# Mutational analysis of a minibinder against a Hymenobacter carbohydrate binding domain-containing protein

The target was a carbohydrate binding domain-containing protein from Hymenobacter.

Target sequence: MLPLSVFRPAGAALLLGLTACSTAPATEETGHRVTYNDFEAVDGWGPAVPSLTTEKAHSGRFAVKVDNAVEYSLGYANLLGKASTARMRKLTVRGWARREGPDGSATLVVQVTDPAQGNQQLYWEPLHFAEQVKTPGQWEQISKEYTLPAGLQASHELKVYLWRNSAAQPAYLDDLTITAE

Starting minibinder sequence: SKKLEELIERIEKMPKPEELFEVADEVAELAKEDPKNLIRVMSAYHKRLNLPPEEFREIRKEFLEKLRKKLGQ

Backbone model:
Amino acid sequence: MLPLSVFRPAGAALLLGLTACSTAPATEETGHRVTYNDFEAVDGWGPAVPSLTTEKAHSGRFAVKVDNAVEYSLGYANLLGKASTARMRKLTVRGWARREGPDGSATLVVQVTDPAQGNQQLYWEPLHFAEQVKTPGQWEQISKEYTLPAGLQASHELKVYLWRNSAAQPAYLDDLTITAE
Amino acid sequence: SKKLEELIERIEKMPKPEELFEVADEVAELAKEDPKNLIRVMSAYHKRLNLPPEEFREIRKEFLEKLRKKLGQ
């Protein structure tokens, strides 16, 4: 009876699973929607669950928050080839944002890396809440277009998340939509 | 400004994350001139290190606390 353990001794590396579990297949609104999240059902979105909050929401009961205790929100992560059936040249990120005060800024980050090359960074561009959210204490729409560089491949990974950056007061994001062209 | 662009370049070439503290006074001066400068500096640091969410979190937290004291916040 078996088992020869087939296999491999332990001289091997430790499995530290960084499980960036993104299971959001592309949602095709007019053929271009990558994802939508109103944060009411976040199963399969990234690891920063402490960012989920009921303190403030634009829609429903939940939004994501960054503050002195929670530096990063739940994030979208997926391979480019899984996020869209078409090659993505341009992303548009839209959402609703709220700042609790005017000092510093939270920053939404759009990032592309190559996991096969040690997570080499191929693209990094921001959306700063201080530039688009004018009145603290109110929900305001944010929107930015991102032109992706030529030569990105289906095996590269897209990440989109809210980062506290320098914000001195809490910041919130809700109803995030990513579309691609 | 020229001072901001030079600082961003130094941060982008920074070999070790703790060297950020060596520029704390310069960052504070630039932030007093224009608060938007802090946003760019912290973004340059984040971009430079290609940070996973938890890596170097304590260094970033300590640096922001130091800056807030220098800025009177």

All structures and outcomes described here were computed predictions, and none was confirmed by experiment.

## 1. H46→L

After H46→L, the binder was predicted to hold the target more loosely than did the starting design, the first incumbent. In binder helix 3, H46 had hydrogen-bonded to target Y72 and W124 and packed against both, as well as W163. Leucine is hydrophobic but has neither a flat ring nor side-chain hydrogen-bonding groups, which this aromatic site may require. The variant could not be placed reliably on the target and was discarded.

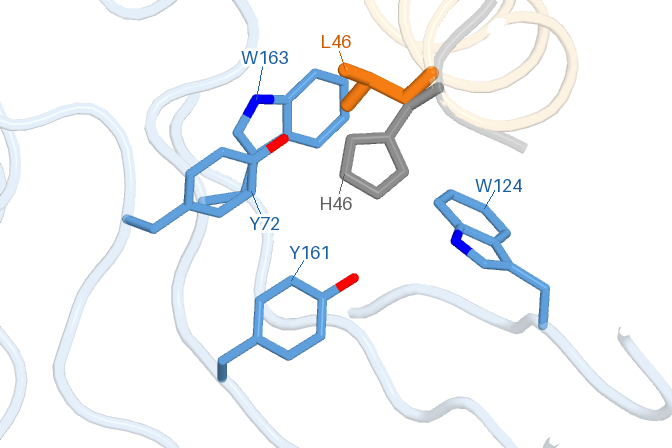
H46→L overlaid on the incumbent's pose, with the old side chain in gray, the new one in orange and target Y72, W124, Y161 and W163 in blue. Dashes in these pictures mark polar contacts in a single prediction; the text counts only contacts that most of the models share.

## 2. S43→I

The S43→I variant was predicted to bind less well than the incumbent and was set aside. Binder S43, about a helical turn before H46, had rested against target W124 and hydrogen-bonded to N165. No dependable binding mode emerged with isoleucine, whose branched side chain lacks a hydroxyl and may have been too bulky for so close an approach.

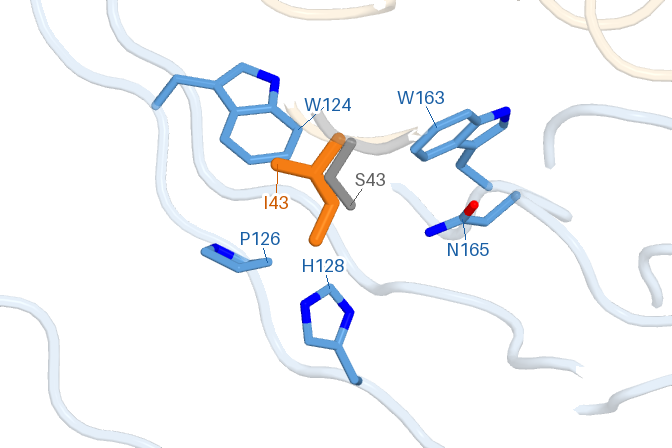
S43→I overlaid on the incumbent's pose, with target W124, P126, H128, W163 and N165.

## 3. M42→T + Q73→Y

Introducing M42→T + Q73→Y into the binder decreased its predicted affinity, and neither mutation was kept. M42, in helix 3, had only grazed target W163, N165 and S166, while the binder's C-terminal Q73 had made no persistent contact. The variant's placement was uncertain, and these sparse contacts neither explained the decline nor identified the mutation responsible.

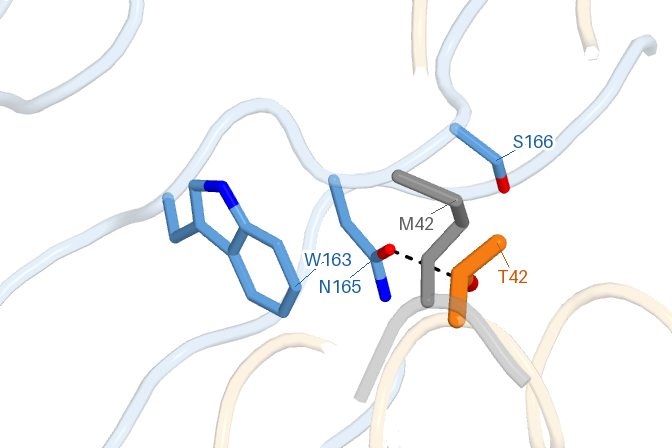
M42→T beside target W163, N165 and S166.

## 4. K47→H

Computationally, the binder carrying K47→H bound unfavorably compared with the incumbent, which was retained. K47, in helix 3, had lain against target W124 and used its backbone to hydrogen-bond to target Q121. Histidine could in principle keep that bond, so the loss of lysine's long, flexible, positively charged side chain was the likelier cause. The modelled complex was too uncertain to confirm this.

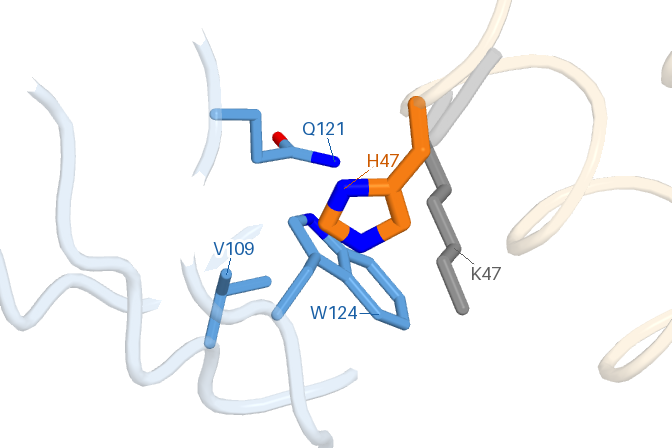
K47→H overlaid on the incumbent's pose, with target V109, Q121 and W124.

## 5. K47→E

With K47→E, the modelled association seemed to deteriorate, and lysine again stayed. The variant adopted no well-defined position on the target. Glutamate reverses the charge and offers a shorter aliphatic stretch to target W124, and either difference could have mattered.

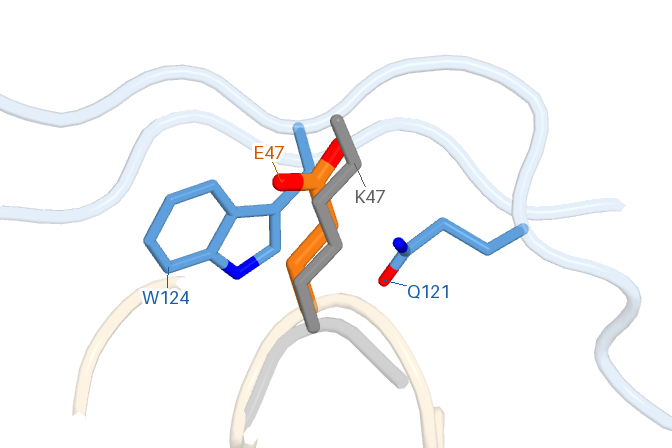
K47→E beside target Q121 and W124.

## 6. S43→K

After S43→K, the binder was expected to grip the target less tightly than the incumbent, and the mutation was dropped. As with isoleucine, no trustworthy complex was obtained. That both a hydrophobic and a charged replacement fared worse suggested that the space by target W124 and N165 suited a small hydrogen-bonding side chain.

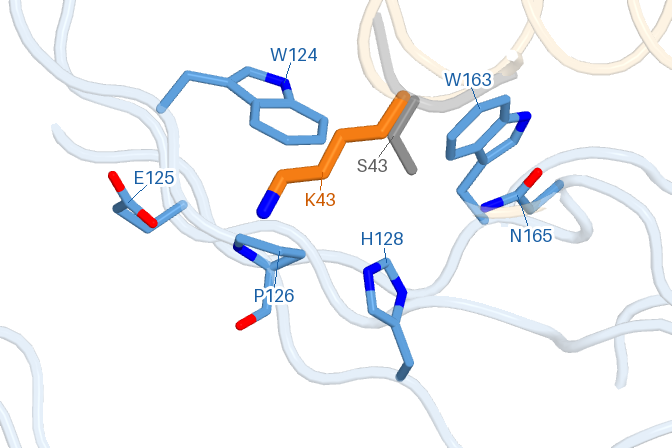
S43→K overlaid on the incumbent's pose, with target W124, E125, P126, H128, W163 and N165.

## 7. H46→Y

For the H46→Y variant, the prediction was weaker binding, so the starting design remained the incumbent. Tyrosine is aromatic and can hydrogen-bond, yet the variant could not be positioned with confidence. Those properties alone were apparently insufficient: the site formed by target Y72, W124 and W163 may depend on the smaller histidine ring and the placement of its nitrogens.

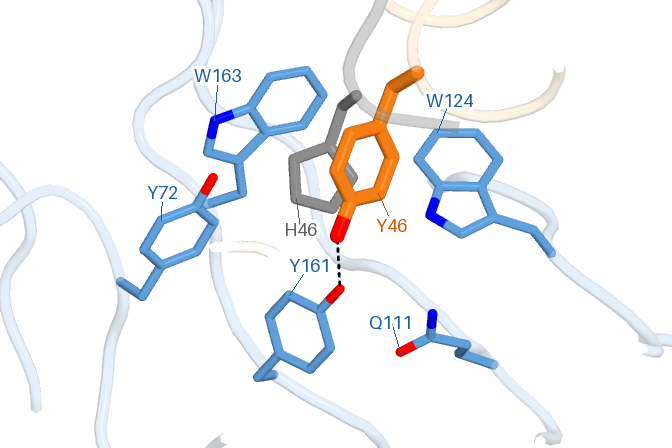
H46→Y among target Y72, Q111, W124, Y161 and W163.

## 8. K66→E

Introducing K66→E increased the binder's predicted affinity, and this design became the incumbent. Position 66, in helix 4, made no lasting contact with the target as either lysine or glutamate. The binder nevertheless shifted, and the backbone of its I39 gained a hydrogen bond to target N165. The charge reversal presumably acted indirectly, by a route the contacts did not reveal.

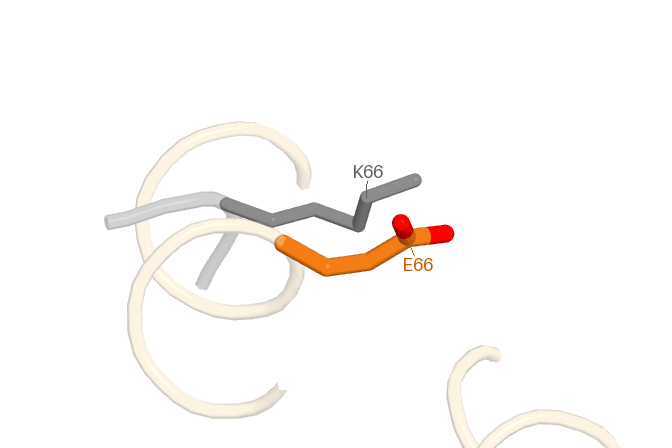
K66→E, with no target residue near enough to be drawn.

## 9. I39→Y + L51→F

In the computed comparison, the binder carrying I39→Y + L51→F bound more favorably than the incumbent, and both mutations were carried forward. I39, in helix 3, had packed against target G104, S105 and H128. Tyrosine gave up G104 but kept the other contacts and the backbone hydrogen bond to N165. It also reached the target's helical A130 and E131, hydrogen-bonding to the latter.

Binder loop position 51 had no stable target contact before or after. Elsewhere, binder L64 gained packing against target S166, and binder H46 lost packing against target Y161. The longer reach of tyrosine was a plausible source of the gain, but this design did not separate the two mutations.

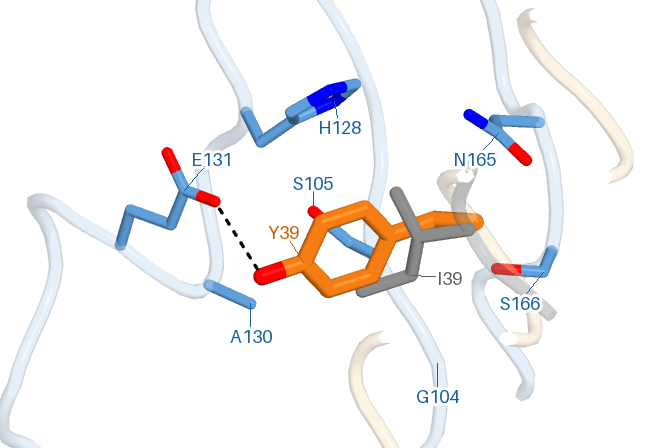
I39→Y with target G104, S105, H128, A130, E131, N165 and S166.

## 10. N50→T

With N50→T, the predicted association deteriorated sharply, and the incumbent stood. N50, in a binder loop, had merely brushed target N119 and Q121, so its contacts did not account for so large an effect, and the variant gave no reliable complex to inspect. Asparagine can adopt backbone conformations that β-branched threonine disfavors, so the loop's shape may have been disturbed.

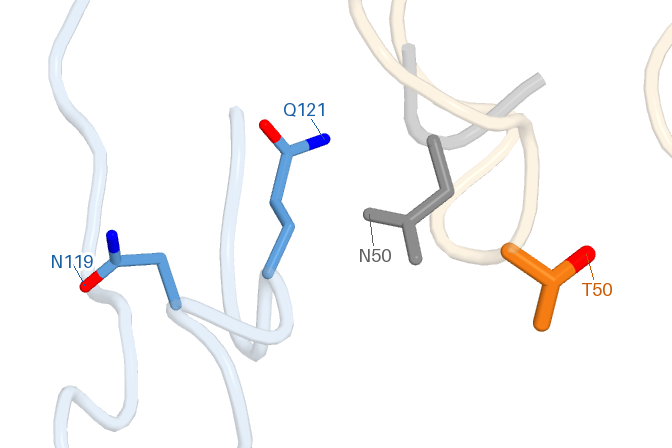
N50→T near target N119 and Q121.

## 11. L64→K

After L64→K, the modelled binder held the target more loosely than the incumbent, so leucine was kept. L64, in helix 4, had packed against target S166. Lysine instead hydrogen-bonded to the backbone of target N165 and brought its positive charge close to target R164. Binder R68 also lost a hydrogen bond to the target A167 backbone, although binder H46 regained contact with target Y161. Charge repulsion and the lost contacts probably outweighed the new ones.

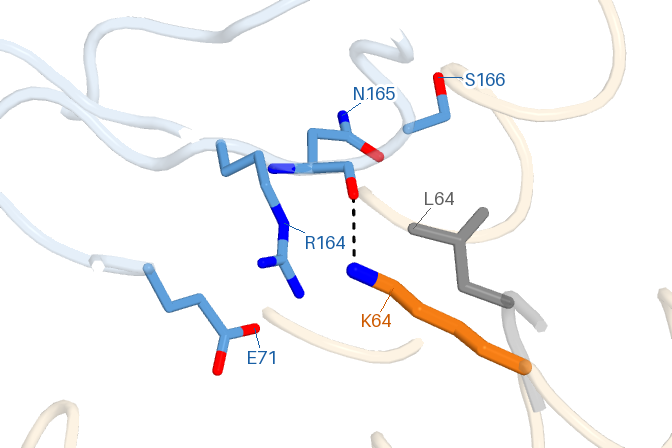
L64→K with target E71, R164, N165 and S166.

## 12. Y39→P

The Y39→P variant was predicted to bind better and replaced the incumbent. Proline kept the packing against target S105 and H128 and the backbone hydrogen bond to N165, but gave up tyrosine's contacts with A130 and E131. Binder K36 now packed against that pair, and binder K47 gained a hydrogen bond to the target W124 backbone. A compact residue that restricts its own backbone may have seated helix 3 better, allowing neighboring side chains to engage.

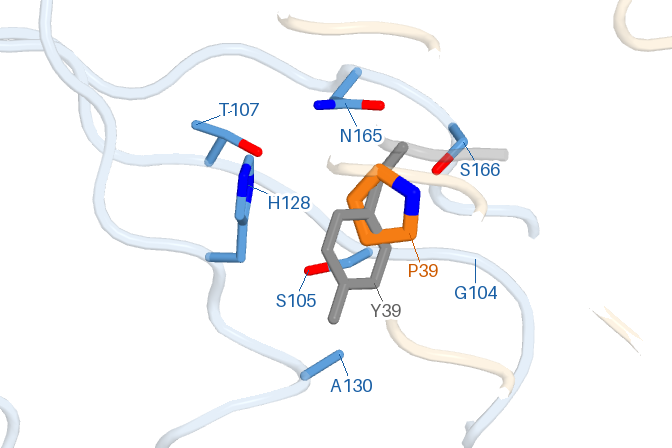
Y39→P with target G104, S105, T107, H128, A130, N165 and S166.

## 13. K36→S

Introducing K36→S left the predicted affinity essentially unchanged, and the incumbent was not replaced. The short serine in helix 3 only skimmed target A130 and E131, where lysine had packed, while binder N50 gained packing against target Q121. The lysine contacts therefore appeared either dispensable or readily compensated.

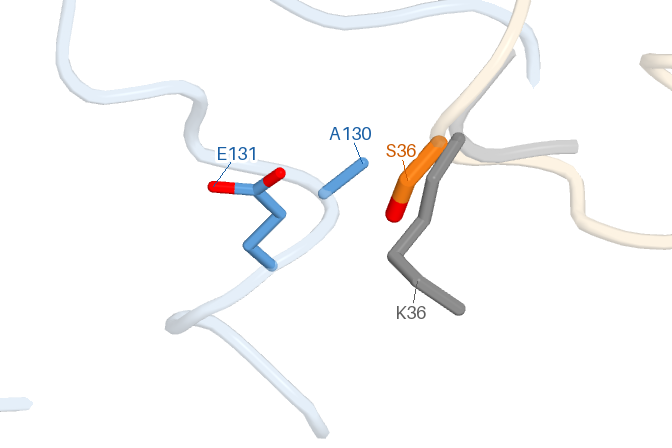
K36→S beside target A130 and E131.

## 14. H46→D

Computationally, the binder carrying H46→D bound far less favorably than the incumbent and was rejected. In the incumbent, H46 hydrogen-bonded to target Y72 and leaned on W163, whereas no credible arrangement was found with aspartate. A short carboxylate offers little packing surface and is costly to desolvate among aromatic rings. Together with the leucine and tyrosine results, this pointed to a preference for histidine's particular shape and polarity.

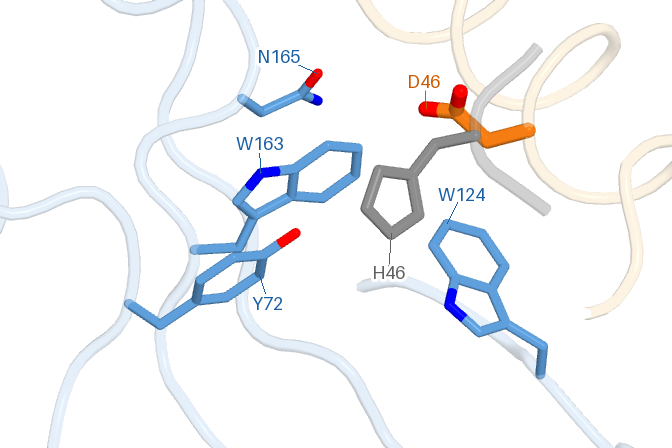
H46→D among target Y72, W124, W163 and N165.

## 15. K36→E + L64→I

With K36→E + L64→I, the computed association seemed to weaken greatly, and neither mutation was adopted. The binder took up a different pose, in which E36 no longer packed against target A130 and E131, nor I64 against target S166. Glutamate may have been repelled by target E131, and β-branched isoleucine may have fitted helix 4 less well. The tolerance of serine at position 36 did not settle the matter, since serine adds no negative charge.

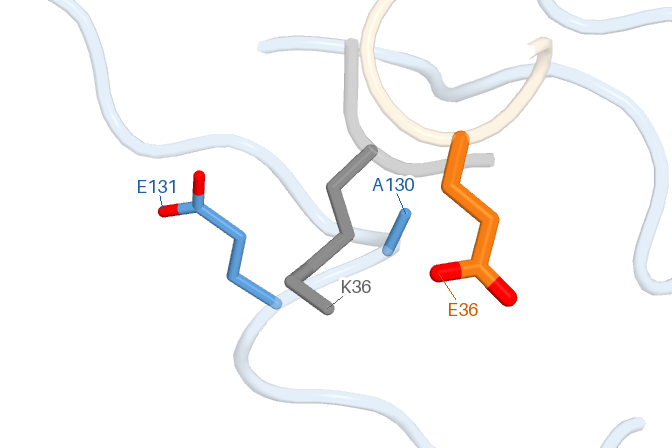
K36→E with target A130 and E131.

## 16. P39→I

After P39→I, which restored the starting residue, the binder was predicted to hold the target much more loosely than the incumbent, so proline stayed. Isoleucine kept contact with target S105 and H128 and added G104, but the backbone hydrogen bond to N165 disappeared. Binder K36 lost its packing against target A130 and E131, and binder R40 its salt bridge to E131.

New contacts from binder H46 to target Y72 and W124, and from binder N50 to the target N119 backbone, evidently did not compensate. This single reversion supported the inference that proline influenced how the whole helix sat.

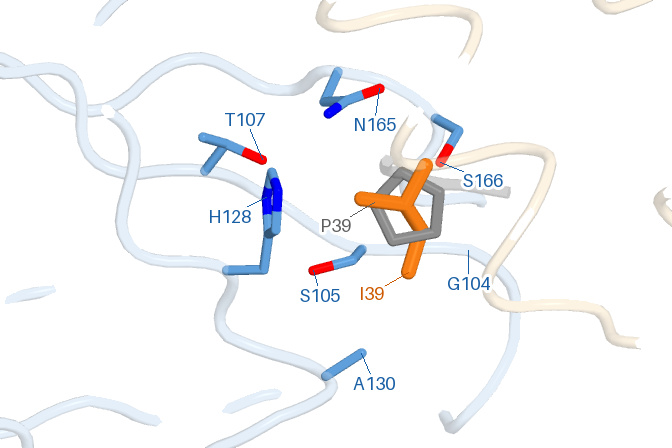
P39→I with target G104, S105, T107, H128, A130, N165 and S166.

## 17. K47→F

The K47→F variant was predicted to bind far worse than the incumbent and was not retained. Besides its backbone hydrogen bond to target Q121, binder K47 had packed against target W124, hydrogen-bonded to that residue's backbone and formed a salt bridge with E125. Phenylalanine might pack against tryptophan but cannot replace the polar interactions of an amino group, which probably contributed to the loss. Its own contacts could not be modelled reliably.

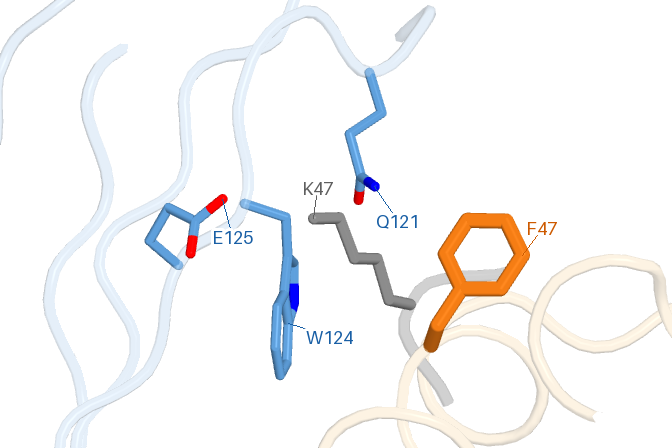
K47→F overlaid on the incumbent's pose, with target Q121, W124 and E125.

## The final design and the target's preferences

Design 12 was the best overall. It carried I39→P + L51→F + K66→E relative to the starting design and was predicted to bind far better, with a confidently modelled interface.

Final sequence: SKKLEELIERIEKMPKPEELFEVADEVAELAKEDPKNLPRVMSAYHKRLNFPPEEFREIRKEFLEELRKKLGQ

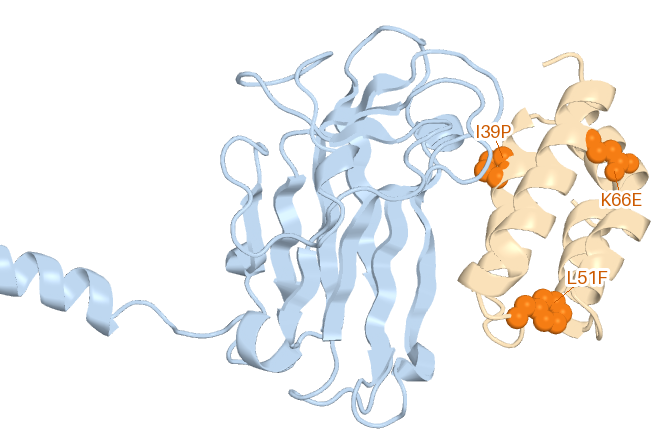
The final complex, with the target in pale blue, the binder in pale orange and the side chains that differ from the start as orange spheres.

The predictions favored an interface centered on binder helix 3. They preferred a compact proline at 39 against target S105 and H128, and a small serine at 43 by target W124 and N165. They also favored histidine at 46 against target Y72 and W163, and a long, cationic lysine at 47 along target W124 and E125. Every replacement tried at 43, 46 and 47 lowered predicted affinity.

Around this core, binder R40 formed a salt bridge with target E131, and binder R57 and R60 did so with target E71. Binder L38 and R68 engaged the target's S166–A168 loop, and binder L49 met target Q121, although none of these positions was varied. In helix 4, the predictions favored leucine at 64 against target S166 and, without any direct contact, glutamate at 66. Position 36 accepted lysine or serine, and the contribution of F51 was never isolated.

Beyond changes to the core, the predictions argued against a positive charge at binder position 64 near target R164, against threonine in place of the binder's loop residue N50, and against the combination K36→E + L64→I.